The starting design is a 121-residue nanobody that lies against a mostly helical face of its target, a Dabb family protein from Oceanispirochaeta.

Target sequence: MIKHVVMWTLKDKTKAEELKKAIDSMKGKISSLTDIECGINYNENADCDLVLISMHKTRQDLDAYQVDPIHKEVGVLIGGSVSSRHAVDFEY

Starting design, numbered sequentially rather than by an antibody scheme: QVQLVESGGGLVQAGGSLRLSCAASGFTYRIPVTWWYRQAPGKEREWVAAITESGRLSWYADSVKGRFTISRDNAKNTVYLQMNSLKPEDTAVYYCNVLTESSSGGFEDYWGQGTQVTVSA

Co-folded model of the target and the binder:
């Protein structure tokens, strides 16, 4: 099992709920995506504003998820909305 | 010259329906996401609904989920907002907004001029 964790800072923090709903809308629509959740930072002292946590059965499924047409469309939205990106992929 | 033109607003009684249109023209780059926003008098502009270029994904603010439906017709470069079960609280100017790529590889926002929706009790 693989977890893909991405944290972002947002150009406009008031868009956090909109972006969360866009990310959450992928759940159940991509066969290589076992599960996904998006969290909005509540802590004023934290470094990032938004987190995505996705789960995949294999490393090959993570690769397939990242090139999926649905992921690509959400990725364009996220890419236009963020000022920094940090990611960690790990087995569990 | 790029343009976004909203239409379909008007006066309707509570419980009624309206269909808004957002027609896009003059864009040379793709429009990966189109949004509807609204702004009531004395309030901040709020996001309502969004749809991707392909129409594969759409998502909604909680206040309109189940009542509003966003859709698109790519042959007409038009995005629609079907508003059902309207409430007086839905009274606002409705704006469409698009994100498009610029020639430099960044992204730019474009806004329409808005269409008024008034829901009477």
């Amino acid at each position: 099992m693989i977890k893909h964790v991405v944290m972002w800072t947002l150009k406009d923090k008031t868009k956090a709920e909109e972006l969360k709903k866009a990310i959450d809308s992928m759940k159940g629509k991509i066969s290589s995506l076992t599960d996904i959740e998006c969290g909005i930072n509540y802590n004023e002292n934290a470094d990032c504003d938004l987190v995505l946590i996705s789960m995949h059965k294999t490393r090959q499924d993570l690769d397939a998820y990242q090139v999926d047409p649905i992921h690509k469309e959400v990725g364009v939205l996220i890419g236009g909305s963020v000022s920094s990106r940090h990611a960690v992929d790990f087995e569990y | 010259q790029v343009q976004l033109v909203e239409s379909g607003g008007g006066l309707v009684q509570a419980g009624g329906s309206l269909r808004l249109s957002c027609a896009a023209s003059g864009f040379t780059y793709r429009i990966p996401v189109t949004w509807w926003y609204r702004q009531a008098p004395g309030k901040e502009r709020e996001w309502v609904a969004a749809i991707t270029e392909s129409g594969r994904l759409s998502w909604y603010a909680d206040s309109v989920k189940g009542r509003f439906t966003i859709s698109r017709d790519n042959a007409k470069n038009t995005v629609y907002l079907q508003m059902n079960s309207l409430k007086p609280e839905d009274t606002a100017v409705y704006y469409c907004n698009v994100l498009t790529e610029s020639s430099s590889g960044g992204f730019e926002d474009y806004w329409g001029q808005g269409t008024q929706v008034t829901v009477s009790a």

The binder's CDR1 rests Pro32 on the target's Val76, and Val33 and Trp35 on its Leu77. In CDR2, Thr52, Ser54 and Arg56 gather around the target's Glu73, while Leu57 and Trp59 cover a stretch that includes its Ala22, Ser25 and Ile70. Framework residues meet the target's Glu18 and Lys21, and Phe107 of CDR3 reaches its Val76 and Gly80. All structures and binding effects described here are calculated, and experiments would be needed to confirm them.

The first step mutates the binder's Thr52 to His and Glu53 to Tyr, and computed binding goes down. Thr52 had packed against the target's Glu73, which Glu53 only grazed. Two rings may crowd this spot, but the variant has no reliable pose in which to check. The starting design stays.

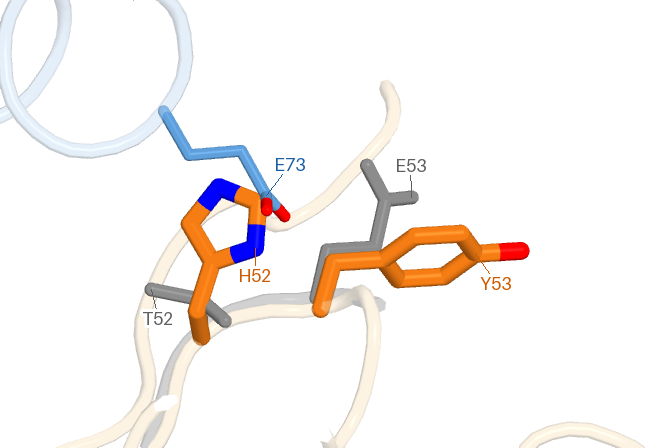
Thr52 to His and Glu53 to Tyr near the target's Glu73, overlaid on the earlier pose, with old side chains gray, new ones orange and target residues blue. Each close-up shows one of several predicted models, with close polar atoms joined by dashes; some don't hold up in repeat predictions, and the text doesn't count them.

Arg56 to Asp gives a large predicted loss. The arginine lay on the target's Ile70 and formed a salt bridge with its Glu73. Although the new pose is uncertain, aspartate would plausibly cover Ile70 poorly and repel the glutamate.

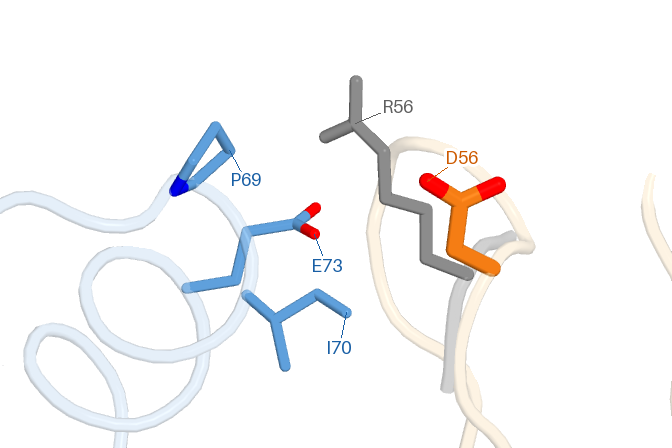
Arg56 to Asp, overlaid on the earlier pose beside the target's Pro69, Ile70 and Glu73.

With Arg56 to Leu, predicted binding is much stronger. Leucine gives up the salt bridge but keeps the packing on the target's Ile70, which suggests that a nonpolar fit matters more here than charge pairing. Nearby, the binder's Leu57 gains contact with the target's Met26, and Trp59 replaces Tyr37 as a hydrogen-bond partner of the target's Glu18. This becomes the best design so far.

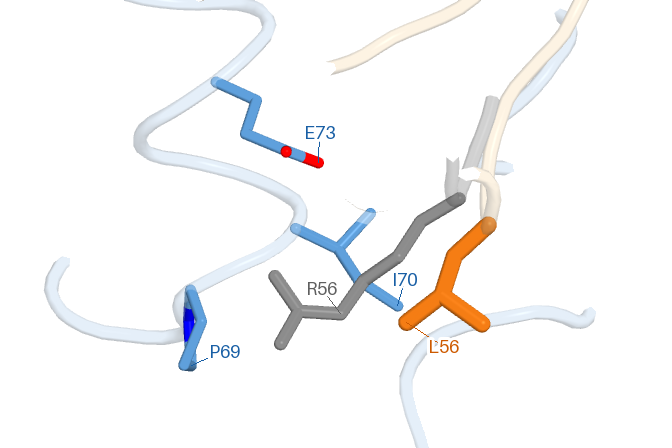
Arg56 to Leu, with the target's Pro69, Ile70 and Glu73.

Ser54 to Asp together with Phe107 to Asn is strongly disfavored by the calculation. Ser54 hydrogen-bonded to the target's Glu73, and Phe107 covered its Val76. No clear pose emerges, and either an acid beside the glutamate or the missing ring could be responsible.

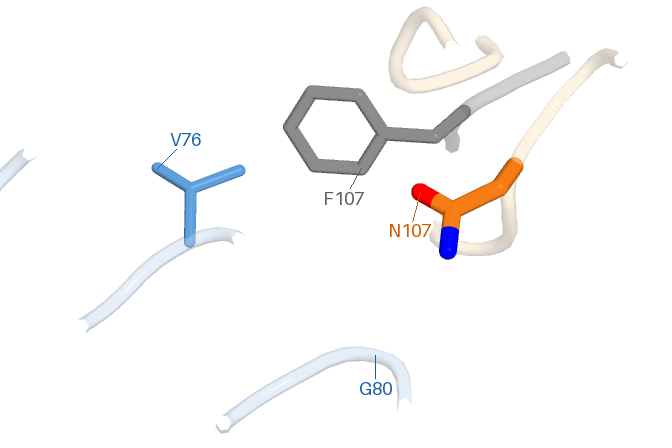
Phe107 to Asn, overlaid on the earlier pose near the target's Val76 and Gly80.

The next step combines Ala50 to Lys with Thr52 to Tyr, and the variant is predicted to bind far worse. Ala50 just brushed the target's Glu18, while Thr52 both packed on and hydrogen-bonded to its Glu73. Lysine might seem a good partner for Glu18, but both replacements are much larger and may not fit. The calculation cannot place this variant with confidence.

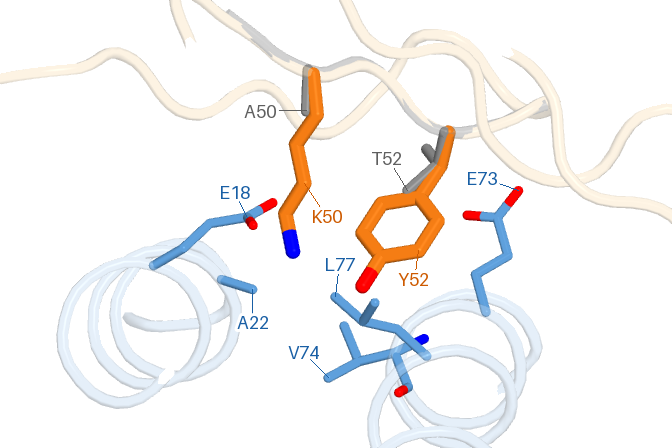
Ala50 to Lys and Thr52 to Tyr, overlaid on the earlier pose with the target's Glu18, Ala22, Glu73, Val74 and Leu77.

Thr52 to Lys with Leu57 to Met brings a predicted loss. The binder adopts a different pose, in which Lys52 forms a salt bridge with the target's Asp63 and Met57 packs on the same residue. These contacts apparently do not repay the loss of Thr52's hold on the target's Glu73 and Leu57's fit against its Ser25, Met26, Lys29 and Ile70.

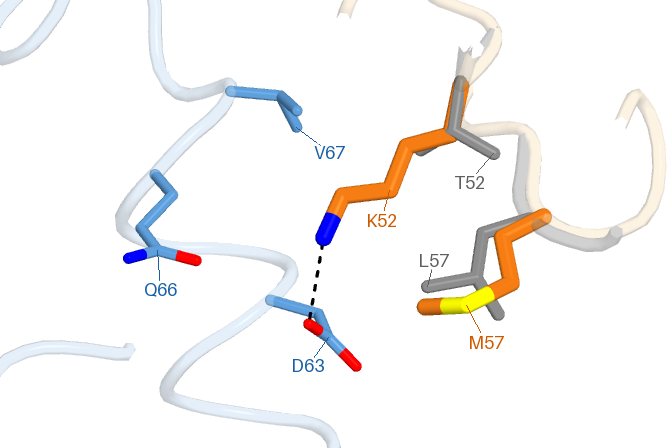
Thr52 to Lys and Leu57 to Met near the target's Asp63, Gln66 and Val67, with the old binder overlaid on the new pose.

Computed binding falls sharply for Trp35 to Lys with Leu57 to Tyr, and the pose is unresolved. Trp35 offered a hydrogen bond to the target's Glu18 and a broad surface to its Leu77. Lysine probably cannot do both jobs, and tyrosine may be too bulky for Leu57's niche.

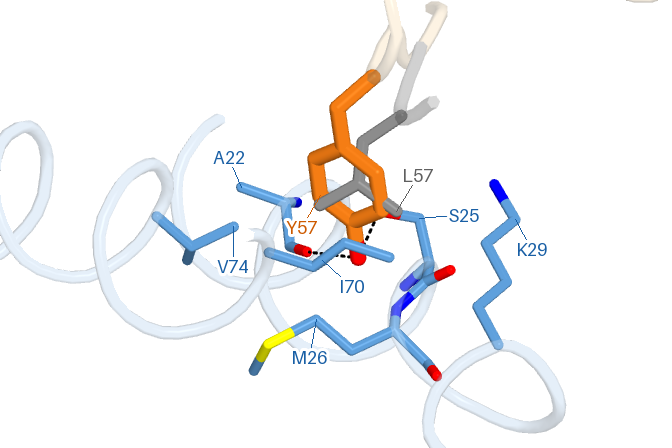
Leu57 to Tyr among the target's Ala22, Ser25, Met26, Lys29, Ile70 and Val74.

Pairing Trp35 to Phe with Thr52 to Ser gives a large predicted loss. Phenylalanine lacks the ring NH that can bond to the target's Glu18, and serine lacks a methyl group to pack on its Glu73. Either omission may matter, though without a dependable pose this remains inference. The Leu56 design still leads.

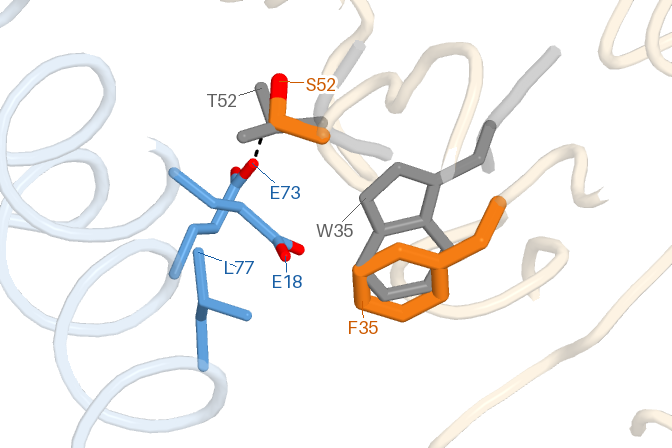
Trp35 to Phe and Thr52 to Ser, with the target's Glu18, Glu73 and Leu77.

Arg30 to Thr with Phe107 to Arg yields a predicted gain. Arg30 had no lasting target contact, and Thr30 only skims the target's Val76. Arg107 leaves Val76 to lie against the target's Gly80 and hydrogen-bond to its backbone. In CDR1, Ile31 gains packing on the target's Leu77, and Pro32 on its Glu73. Both mutations carry forward, although this step cannot divide the credit between them.

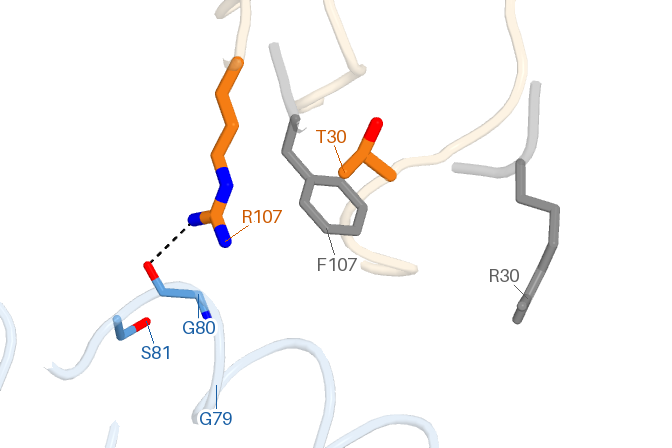
Arg30 to Thr and Phe107 to Arg by the target's Gly79, Gly80 and Ser81, with the old binder overlaid on the new pose.

Predicted binding is much weaker after Ser54 to Arg and Ser58 to Asn, and no trustworthy pose remains. Ser58 hardly met the target's Ser25, whereas Ser54 made backbone and side-chain hydrogen bonds with its Glu73. As with aspartate earlier, losing the small hydroxyl may be costly whatever charge replaces it, but both variants carry a second mutation.

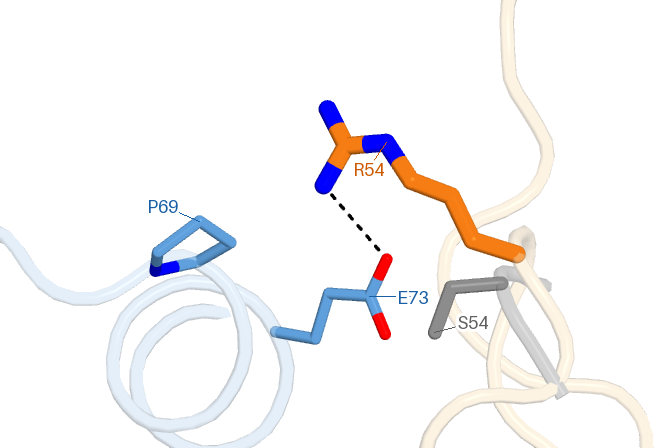
Ser54 to Arg beside the target's Pro69 and Glu73.

Mutating Arg107 back to Phe makes computed binding go down. The ring returns to the target's Val76, the bond to its Gly80 disappears, and the new packing by the binder's Ile31 and Pro32 is lost. A backbone hydrogen bond gained between Leu56 and the target's Lys29 evidently does not compensate. Because Thr30 is unchanged, this step isolates a benefit from Arg107, which stays.

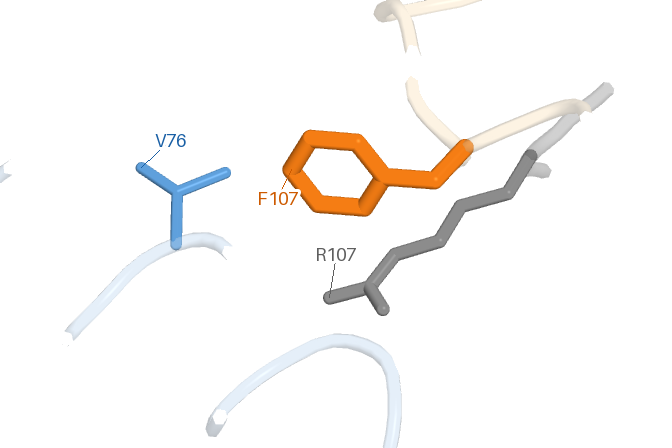
Arg107 to Phe near the target's Val76, with the old binder overlaid on the new pose.

The calculation strongly disfavors Ile31 to Phe with Glu53 to Pro. Ile31 packed on the target's Val76 and Leu77, but phenylalanine finds no stable contact, and the binder's Tyr37 loses a hydrogen bond to the target's Lys15. Pro53 packs on the target's Glu73 and removes a like-charge pairing. That relief seems to be outweighed by the lost contacts, or by proline's constraint on the loop.

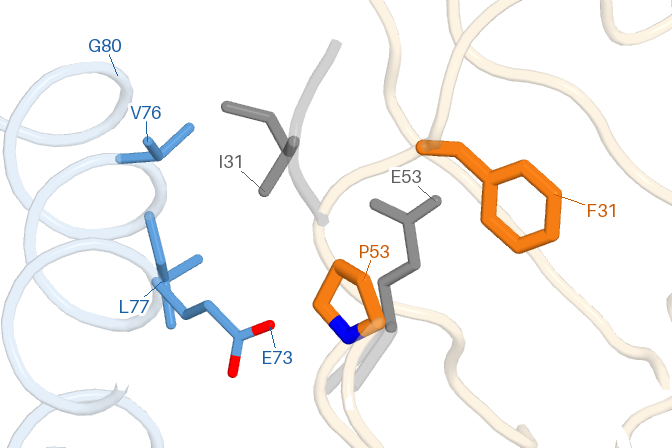
Ile31 to Phe and Glu53 to Pro, with the target's Glu73, Val76, Leu77 and Gly80.

Glu53 to Val with Trp59 to Tyr is predicted to bind much worse, with an uncertain pose. Trp59 spanned the target's Lys21, Ala22 and Leu77 while hydrogen-bonding to its Glu18, a reach that tyrosine may not match. Valine could also contribute, since removing the acid beside the target's Glu73 has not helped in any combination tried.

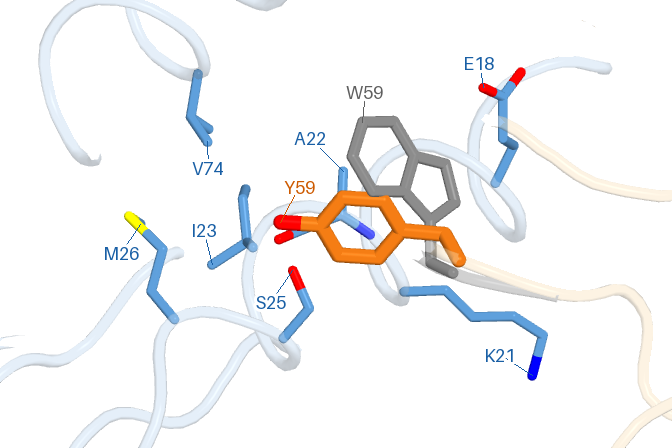
Trp59 to Tyr, overlaid on the earlier pose amid the target's Glu18, Lys21, Ala22, Ser25 and neighboring residues.

With Pro32 to Val and Gly105 to Gln, computed binding goes up. Valine packs on the target's Glu73 and Val76 as proline did, and position 105 makes no steady contact before or after, so the local contacts do not explain the gain. Elsewhere, the binder's Leu99 settles on the target's Val76 and Leu77, and Leu56 gains the backbone bond to its Lys29. Meanwhile Ile31 leaves the target's Leu77, Tyr37 its Lys15, and Arg107 its Gly80. The pair may act by reshaping the loops, and it joins the best design so far.

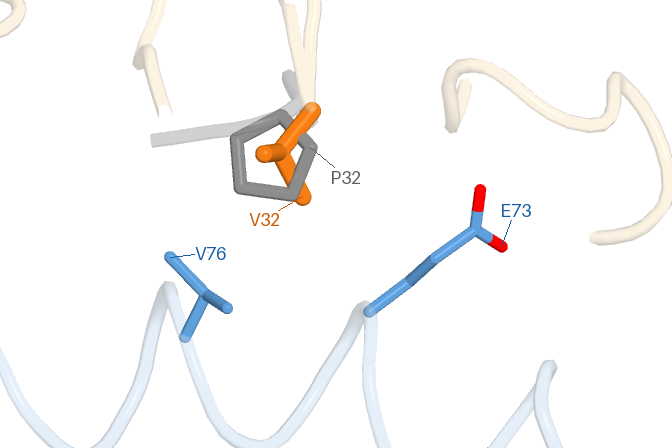
Pro32 to Val against the target's Glu73 and Val76.

Leu56 to Ile leaves predicted binding about the same. Isoleucine still packs on the target's Ile70, though the backbone bond to its Lys29 is absent. This fits the idea that the position mainly needs nonpolar bulk. Leucine is retained.

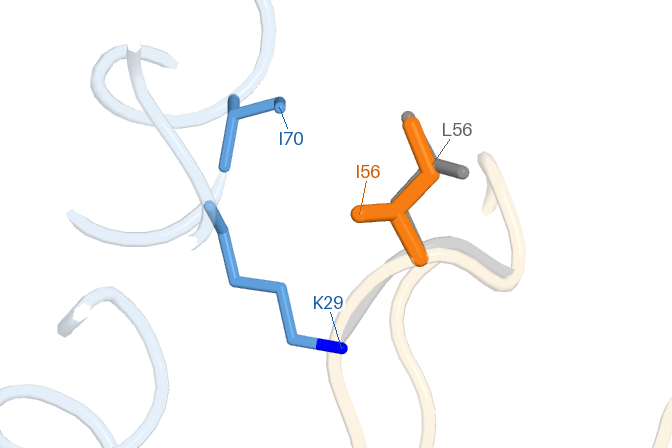
Leu56 to Ile, with the target's Lys29 and Ile70.

Leu99 to Ile with Arg107 to Thr produces a large predicted loss. Leu99 covered the target's Val76 and Leu77, whereas isoleucine only grazes Leu77. Arg107 had come to lie against the target's Lys15, despite their like charges, and form a salt bridge with its Glu18. Threonine packs on the target's Val76 instead. The binder's Tyr37 regains its bond to Glu18, but Trp59 loses both Glu18 and Leu77, and Leu56 loses Lys29. The damage thus appears to spread beyond the mutated sites, and neither mutation is kept.

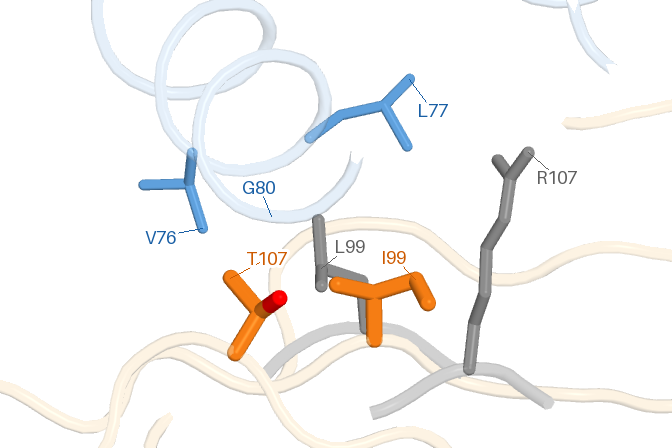
Leu99 to Ile and Arg107 to Thr near the target's Val76, Leu77 and Gly80, with the old binder overlaid on the new pose.

The best design overall carries Arg30 to Thr, Pro32 to Val, Arg56 to Leu, Gly105 to Gln and Phe107 to Arg. It is predicted to bind far better than the start, with a confidently modelled interface.

Final design: QVQLVESGGGLVQAGGSLRLSCAASGFTYTIVVTWWYRQAPGKEREWVAAITESGLLSWYADSVKGRFTISRDNAKNTVYLQMNSLKPEDTAVYYCNVLTESSSQGREDYWGQGTQVTVSA

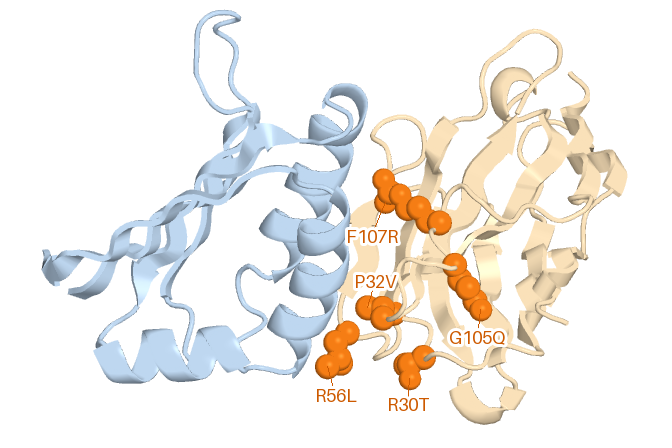
The whole final complex, with the target pale blue, the binder pale orange and the side chains that differ from the start as orange spheres.

Against this target, the predictions favor nonpolar cover over Ile70, Val76 and Leu77, with well-placed polar partners for Glu18 and Glu73. On the binder, that means leucine or isoleucine at 56 and the packing of Val32, Leu57 and Leu99. Trp35 and Trp59 each link the target's Leu77 to its Glu18, and the small hydroxyl side chains of Thr52 and Ser54 hold its Glu73. Arginine is preferred over phenylalanine at 107, while the framework's Trp47 and Asp62 meet the target's Lys21. The calculation disfavors aspartate at 56 most clearly. From paired mutations, and so with less certainty, it also argues against bulky or charged residues at 52 and 54, smaller rings at 35 and 59, and even modest reshaping at 52, 57 and 99.